Q: The target is a bacterial LCCL domain-containing protein: MKVVQDLIAYFDRRGKLSRRQLKKLLDQNSVASEAPPNMHGLCEKIGAVYYFRITGVIEGQLWGTDIYSGDSALGAAAVHVGLLKPGKTGIFRVTVVTPPEKFPGTERNGVTSTEYGSYQYAWQLAAV

The starting nanobody, numbered sequentially along its chain, is: QVQLQESGGGLVQAGGSLRLSCAASGNVFSLFLMGWYRQAPGKERELVAGITLDGDTGYADSVKGRFTISRDNAKNTVYLQMNSLKPEDTAVYYCAVIAILNRLDLSFGDYWGQGTQVTVSS

Backbone model:
């Protein structure tokens, strides 16, 4: 993962970068990484931010709604949350967040997520 | 393209101070984001301090209150003033810059310095 990404993320979180600048930076510099299947091993610091290139899928293990457990599939989450259609690719900001008390299971946008109780790792997506 | 030259590293006693400089040269419109990173042996490179074009700053918790990042736009130079140095600050320090190359189409480039060694003895 490129070290420059955390400099961008630090100021992005503080509202110091415009949407246009951020998108241009991410597109030009390959700062966005190809998404891993899920966030395993990436959720240890609350507030950590990653920029991933994600391809939407309807398959994969998914727990939660809007906030997903650490093992949840990134491609399925992007479709479930409504930010990406299956088969399409986009750049997303993934933020590690405080886990909720439980992860609700729902069916949204052709993807079903499973209900789960407490889990130590959680994240959410936003479009860039 | 853009070249970065770091300077100011060296050996210093704990409690001492050093000032690192990073001068950018080459075909650049402005320095949009700048940061100082460090890498100790056997560890991953980590962000230490950053500064925006508008002068907003940020610091890693481990250096907050001891280190100060600043910039001189006329000289295309970024500085890291390091005070109250500790042995755990020993690392190679790298300057990183995101530069605007062409204002009209918002062309960006990212650049790294070669690193400068900072060694803090007990």
């Amino acid at each position: 993962m490129k070290v420059v990404q955390d400099l961008i993320a630090y100021f992005d979180r503080r509202g110091k970068l415009s949407r246009r600048q951020l998108k241009k930076l991410l597109d030009q510099n390959s700062v966005a990484s190809e998404a891993p299947p899920n966030m395993h091993g990436l959720c240890e610091k609350i507030g950590a931010v990653y920029y991933f290139r994600i391809t939407g899928v309807i398959e994969g293990q998914l727990w939660g709604t809007d906030i997903y457990s650490g093992d949840s599939a990134l491609g399925a989450a992007a479709v479930h949350v409504g930010l990406l259609k299956p088969g399409k690719t986009g750049i997303f900001r993934v933020t590690v967040v405080t886990p909720p008390e439980k992860f609700p299971g729902t069916e949204r946008n052709g993807v079903t997520s499973t209900e789960y109780g407490s889990y130590q790792y959680a994240w959410q997506l936003a479009a860039v | 393209q853009v070249q970065l030259q770091e300077s100011g590293g060296g050996l210093v006693q704990a409690g001492g101070s050093l000032r690192l400089s990073c001068a950018a040269s080459g075909n650049v419109f402005s320095l949009f984001l700048m940061g100082w990173y460090r890498q100790a042996p056997g560890k991953e490179r980590e962000l230490v301090a950053g500064i925006t074009l508008d002068g907003d700053t940020g610091y890693a918790d481990s250096v907050k209150g001891r280190f100060t990042i600043s910039r001189d736009n006329a000289k295309n130079t970024v500085y890291l003033q390091m005070n109250s140095l500790k042995p755990e600050d020993t690392a190679v320090y790298y300057c990183a810059v995101i530069a605007i190359l062409n204002r009209l189409d918002l062309s960006f480039g990212d650049y790294w310095g070669q690193g400068t060694q900072v060694t803090v003895s007990s």

A: All structures and outcomes here are computed, with each verdict resting on how a predicted interface scores and not on an experiment.

Q: What does S107->I + D110->L do in the binder's CDR3?

A: S107 grazes target Q28, and D110 lies against target V4. The pair is predicted to be helpful and becomes the working design. I107 still only grazes, but L110 covers target M1 and V4, and binder L106 picks up target Q21. Leucine probably suits the nonpolar M1 and V4 better than a charged aspartate does.

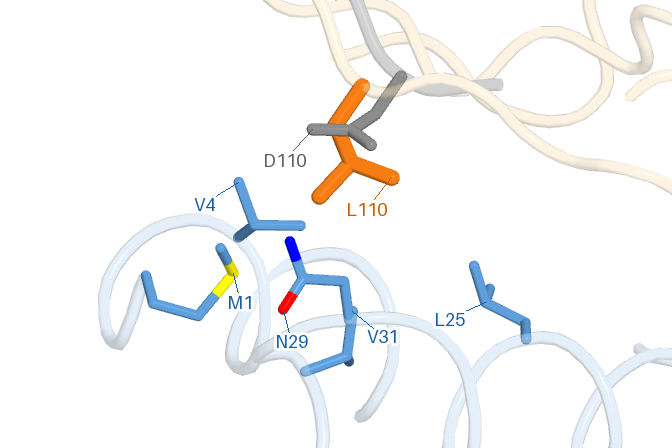
D110->L, with the old side chain gray, the new one orange, and target M1, V4, L25, N29 and V31 blue. Each close-up shows one of several predicted models, with close polar atoms joined by dashes; a bond that most other predictions lack is treated as absent in the text.

Q: And T57->D + I107->F?

A: T57, in CDR2, skims target Y10 and F11, while I107 skims target Q28. The candidate is about level by the score and is not kept. F107 rests more fully on Q28, but binder Y37 loses its hydrogen bond to target D6, and binder I98 leaves target V4. Gains and losses may cancel.

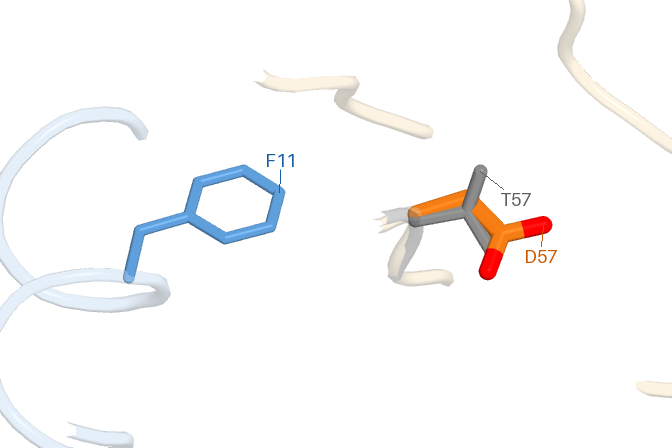
T57->D beside target F11.

Q: What about F108->M + L110->F?

A: F108 lies against target Q21, K24, L25 and Q28, with a backbone hydrogen bond to Q28, and L110 covers target M1 and V4. The calculation strongly disfavors the pair, yielding no reliable binding arrangement. Losing the ring at 108 or crowding 110 could be responsible.

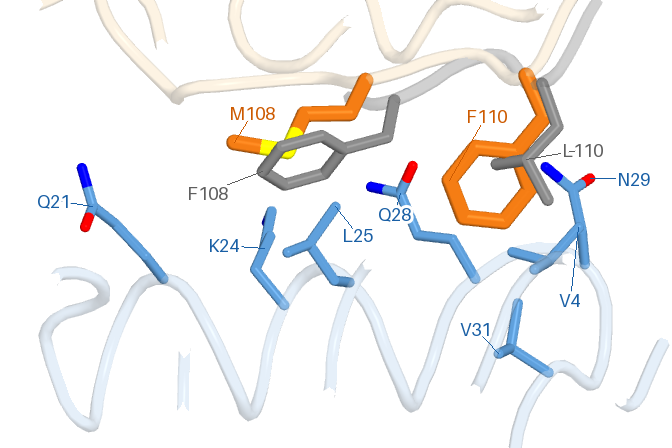
F108->M + L110->F among target V4, Q21, K24, L25 and Q28.

Q: How does L106->G + L110->D fare?

A: L106 touches target Q21 and K24, and its backbone bonds to target Q28. L110 covers target M1 and V4. The candidate is inferior by the score. Glycine keeps only the backbone bond, and aspartate loses M1, so reduced nonpolar contact is the likely cost.

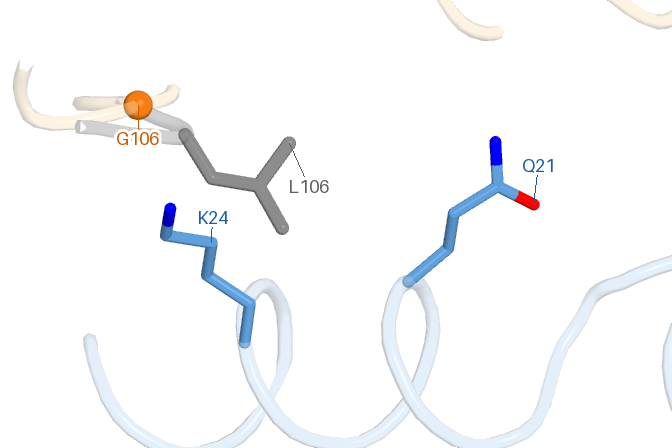
L106->G near target Q21 and K24.

Q: What happens with L33->N + L106->Y?

A: L33, in CDR1, sits on target L7, I8 and F11, and L106 lies along target Q21 and K24. The pair is predicted to be very harmful, and the binder's placement becomes uncertain. A polar amide may suit that hydrophobic patch poorly, or tyrosine may be too bulky.

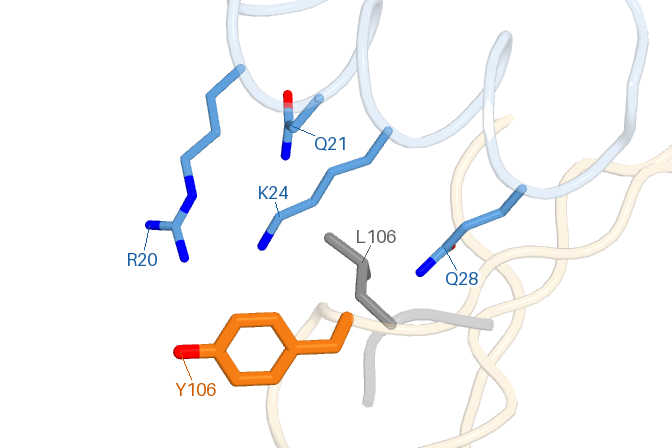
L106->Y with target R20, Q21, K24 and Q28.

Q: And D56->S + T57->D in CDR2?

A: D56 forms a salt bridge with target K16, and T57 brushes target Y10 and F11. This candidate is superior by the score and becomes the working design. S56 hydrogen-bonds to K16, while D57 stays peripheral. Target R20 gains a backbone bond from binder L104 and contact with binder L106, although some contacts with target V4, D6 and I8 disappear. The added hold on R20 may outweigh those losses.

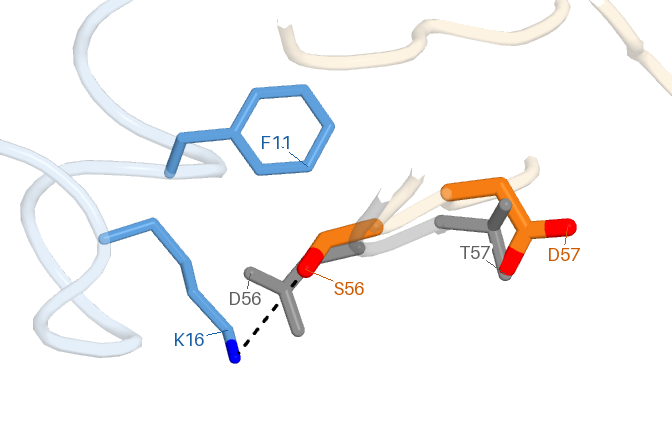
D56->S + T57->D beside target F11 and K16.

Q: What does D57->E + G109->L do?

A: D57 has only slight contact with target Y10 and F11, as G109 has with target N29. The pair is strongly disfavored by the calculation, with no dependable complex. Such light contacts explain little, though glycine may permit a CDR3 shape that leucine cannot adopt.

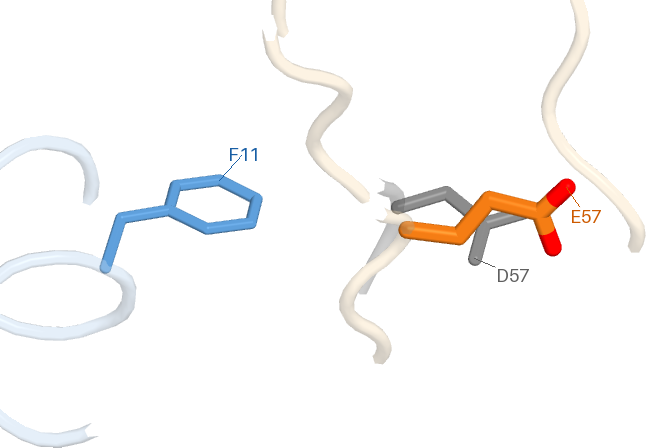
D57->E near target F11.

Q: How about F32->T + F108->L?

A: F32, in CDR1, contacts target L17, Q21 and L25. F108 rests on target K24 and L25, its backbone bonding to target Q28 and N29. The candidate is far inferior by the score and cannot be placed reliably. Two smaller side chains probably leave too much of the surface around L25 uncovered.

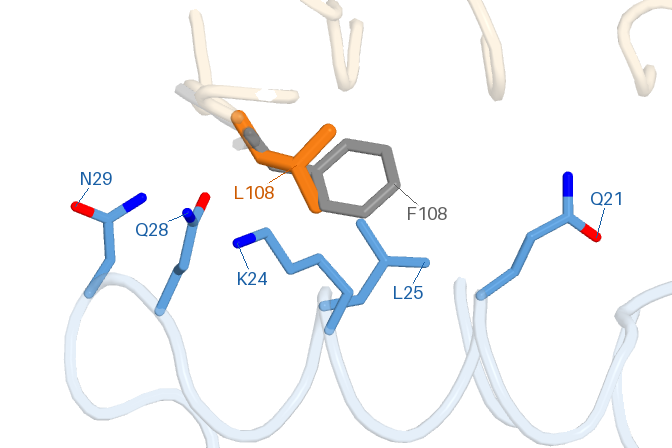
F108->L among target Q21, K24, L25, Q28 and N29.

Q: And S56->I + Y59->M?

A: S56 hydrogen-bonds to target K16, and Y59 grazes target Y10. The mutations are predicted to be very harmful. M59 gains a backbone bond to Y10, but I56 touches K16 without bonding, and binder L104 loses its bond to target R20. The lysine's charged tip may prefer a polar neighbor.

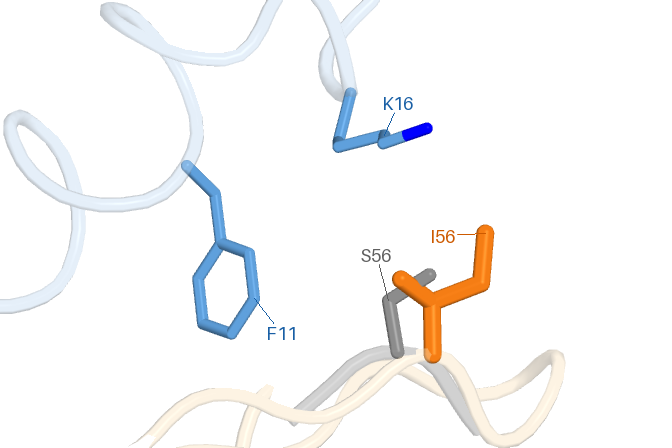
S56->I beside target F11 and K16.

Q: What comes of L33->D + G35->P in CDR1?

A: L33 rests on target F11, and G35 just reaches target L7. The calculation strongly disfavors this candidate and finds no trustworthy pose. Aspartate would put a charge against a hydrophobic surface, and proline could distort the binder's backbone. Either might suffice.

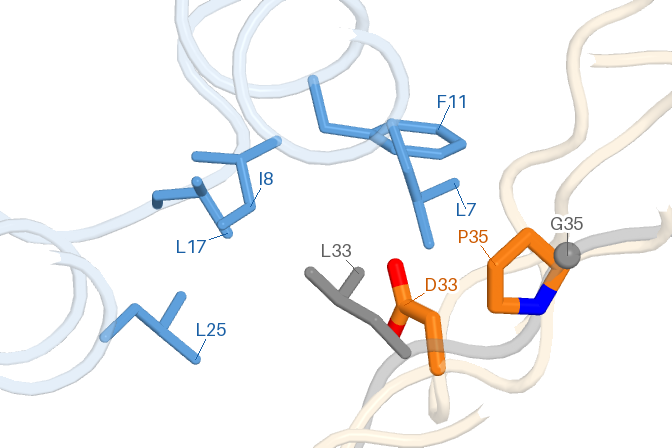
L33->D + G35->P laid onto the earlier design's pose, with target L7, I8, F11, L17 and L25.

Q: What about L106->S + I107->Y?

A: L106 spans target R20, Q21 and K24 and bonds through its backbone to target Q28, which I107 brushes. The candidate is far inferior by the score. Both new residues scarcely meet the target, and contacts elsewhere with target D6, R20 and N29 go. Serine probably cannot replace leucine along the carbon stretches of those long polar side chains.

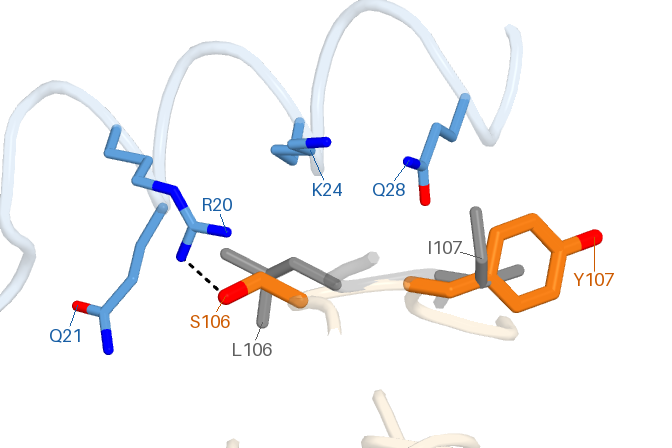
L106->S + I107->Y with target R20, Q21, K24 and Q28.

Q: And G35->K + G50->N?

A: Both glycines lightly touch target L7, and G50, in CDR2, also grazes target F11. The pair is predicted to be very harmful, leaving no credible docking. The glycines probably leave room for the target helix, which larger polar side chains would obstruct.

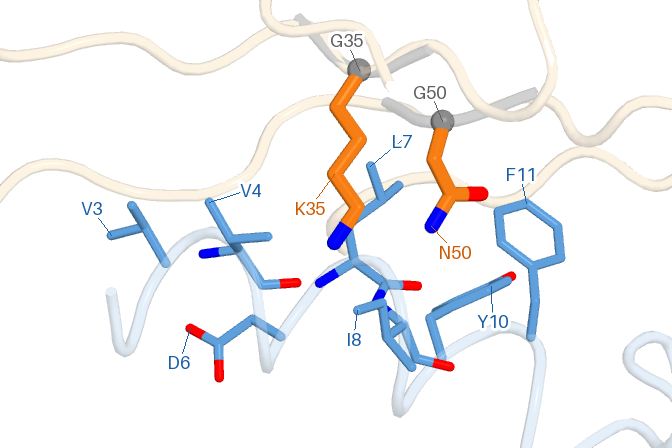
G35->K + G50->N laid onto the earlier design's pose, with target residues including D6, L7, Y10 and F11.

Q: How does I107->R + L110->D fare?

A: I107 skims target Q28, and L110 contacts target M1, V4 and N29. The calculation strongly disfavors the pair. R107 only grazes target L25, D110 hardly reaches V4, and binder L104 and L106 let go of target R20. This again suggests that 110 should be nonpolar, although arginine may share the blame.

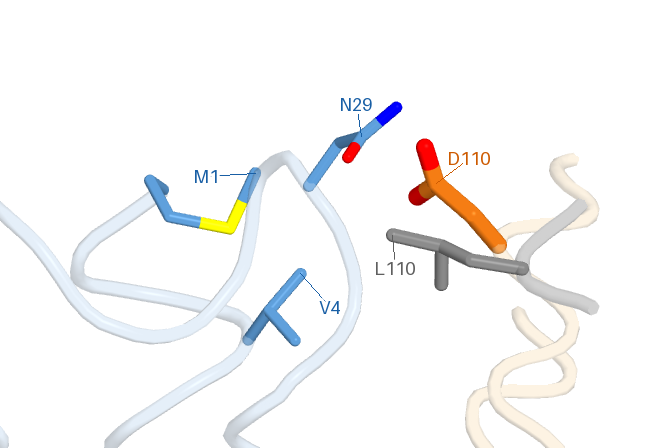
L110->D near target M1, V4 and N29.

Q: What does M34->A + T52->F do?

A: M34, in CDR1, brushes target L7, and T52, in CDR2, rests on target F11. The candidate is favored by the calculation and becomes the working design. A34 remains marginal, whereas F52 spans target F11, K16 and L17. Binder D54 forms a salt bridge with K16 as binder S56 releases it, and binder L33 regains target I8 while binder F32 leaves target L25. The ring's wider coverage plausibly helps, though neither mutation is tested alone.

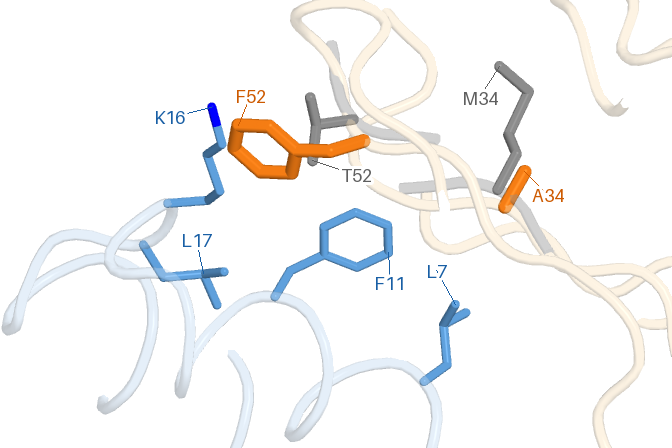
M34->A + T52->F with target L7, F11, K16 and L17.

Q: And F52->G + D105->W?

A: F52 covers target F11, K16 and L17, while D105, in CDR3, skims target R20 and K24. The candidate is far inferior by the score. G52 scarcely reaches F11, W105 adds no substantial contact, and binder F108 loses its bond to target N29. The gap left by the ring is a likely cause.

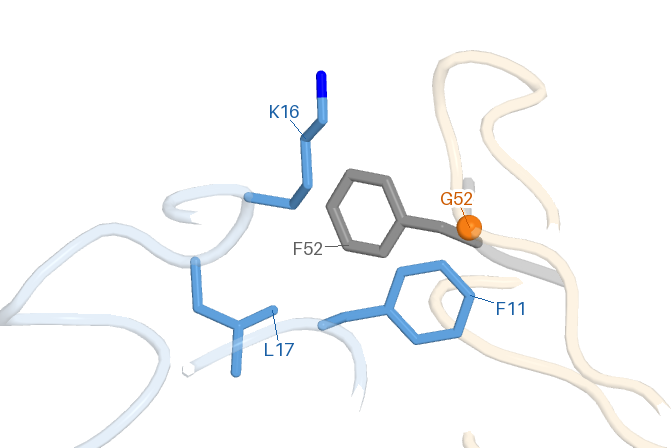
F52->G beside target F11, K16 and L17.

Q: What about I51->L + D105->N?

A: I51, in CDR2, grazes target F11, and D105 grazes target R20 and K24. The pair is predicted to be very harmful. Both replacements keep those faint contacts, while binder L110 loses target M1 and binder S56 regains its bond to target K16. The contacts do not explain so large a drop.

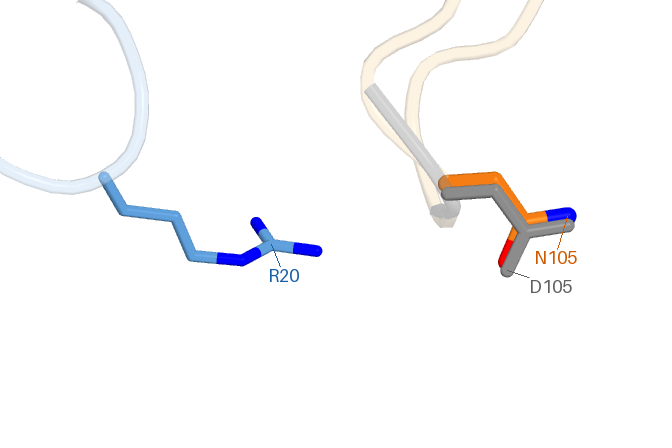
D105->N near target R20.

Q: How does G58->S + F108->L do?

A: G58, in CDR2, brushes target Y10 and F11. F108 lies on target K24 and L25, with backbone bonds to target Q28 and N29. The calculation strongly disfavors the candidate. S58 settles against Y10, but L108 keeps only L25 and Q28, and contacts elsewhere with target V3, V4 and R20 are lost. Leucine probably cannot match the ring's reach.

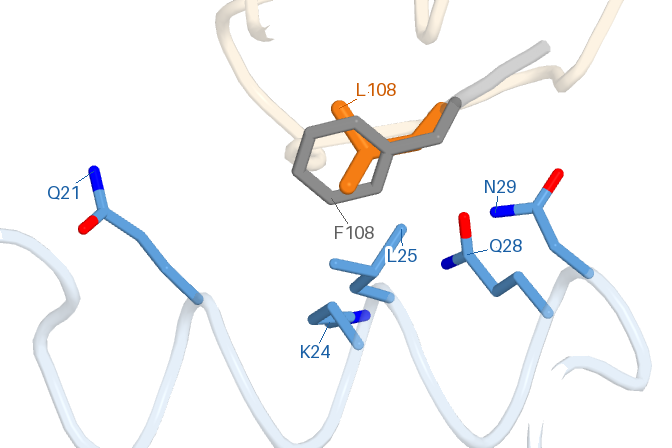
F108->L with target Q21, K24, L25, Q28 and N29.

Q: And S56->V + L106->A?

A: S56 now only skims target F11 and K16. L106 spans target R20, Q21 and K24 and bonds to target Q28. The candidate is far inferior by the score. V56 leans on K16, but A106 makes little contact, and binder L104 loses its bond to R20. New backbone bonds to target K24 and N29 apparently cannot offset the shorter side chain at 106 or the lost polarity at 56.

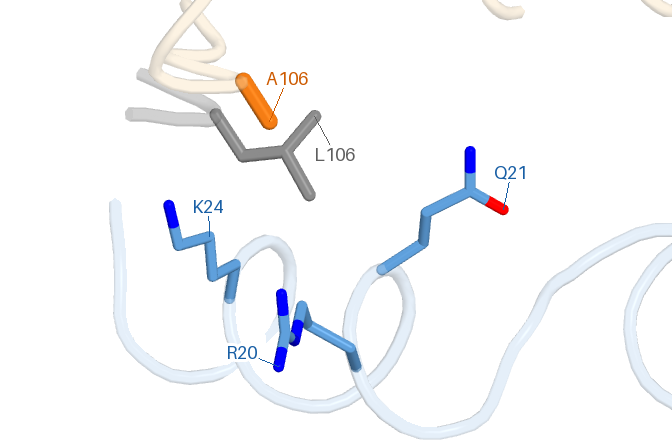
L106->A near target R20, Q21 and K24.

Q: Which design is best overall?

A: The one carrying M34->A + T52->F + D56->S + T57->D + S107->I + D110->L. It is far superior to the start by the score, and its interface is predicted with confidence: QVQLQESGGGLVQAGGSLRLSCAASGNVFSLFLAGWYRQAPGKERELVAGIFLDGSDGYADSVKGRFTISRDNAKNTVYLQMNSLKPEDTAVYYCAVIAILNRLDLIFGLYWGQGTQVTVSS

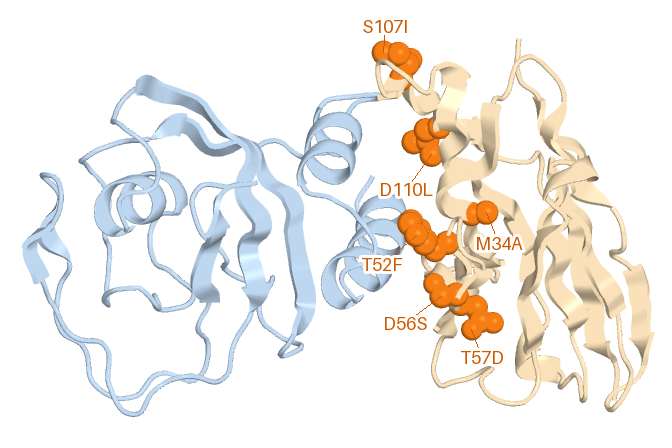
The whole final complex, with the target pale blue, the binder pale orange and the side chains that differ from the start as orange spheres.

Q: What does this target want from a binder?

A: The predictions favor hydrophobic coverage of two helical stretches and the loop between them. On the first, binder L33, Y37, L47, I98, L110 and W112 cover target V3, V4, L7, I8 and F11. Binder F32 and F52 put aromatic rings against target L17, while binder D54 pairs with target K16. On the second, binder L106 and F108 lie along target R20, Q21, K24 and L25, and the CDR3 backbone bonds to target R20, Q28 and N29.

Because the mutations come in pairs, preferences at single positions are inferences. In the binder, the predictions favor phenylalanine at 32, 52 and 108, leucine at 33, 106 and 110, a small polar residue at 56, and glycine at 35, 50 and 109. They disfavor polar residues at 33, aspartate at 110, shrinking 52, 106 or 108, and filling the space those glycines leave. Even conservative changes at lightly touching positions, such as 51 and 105 together, can carry a large predicted cost.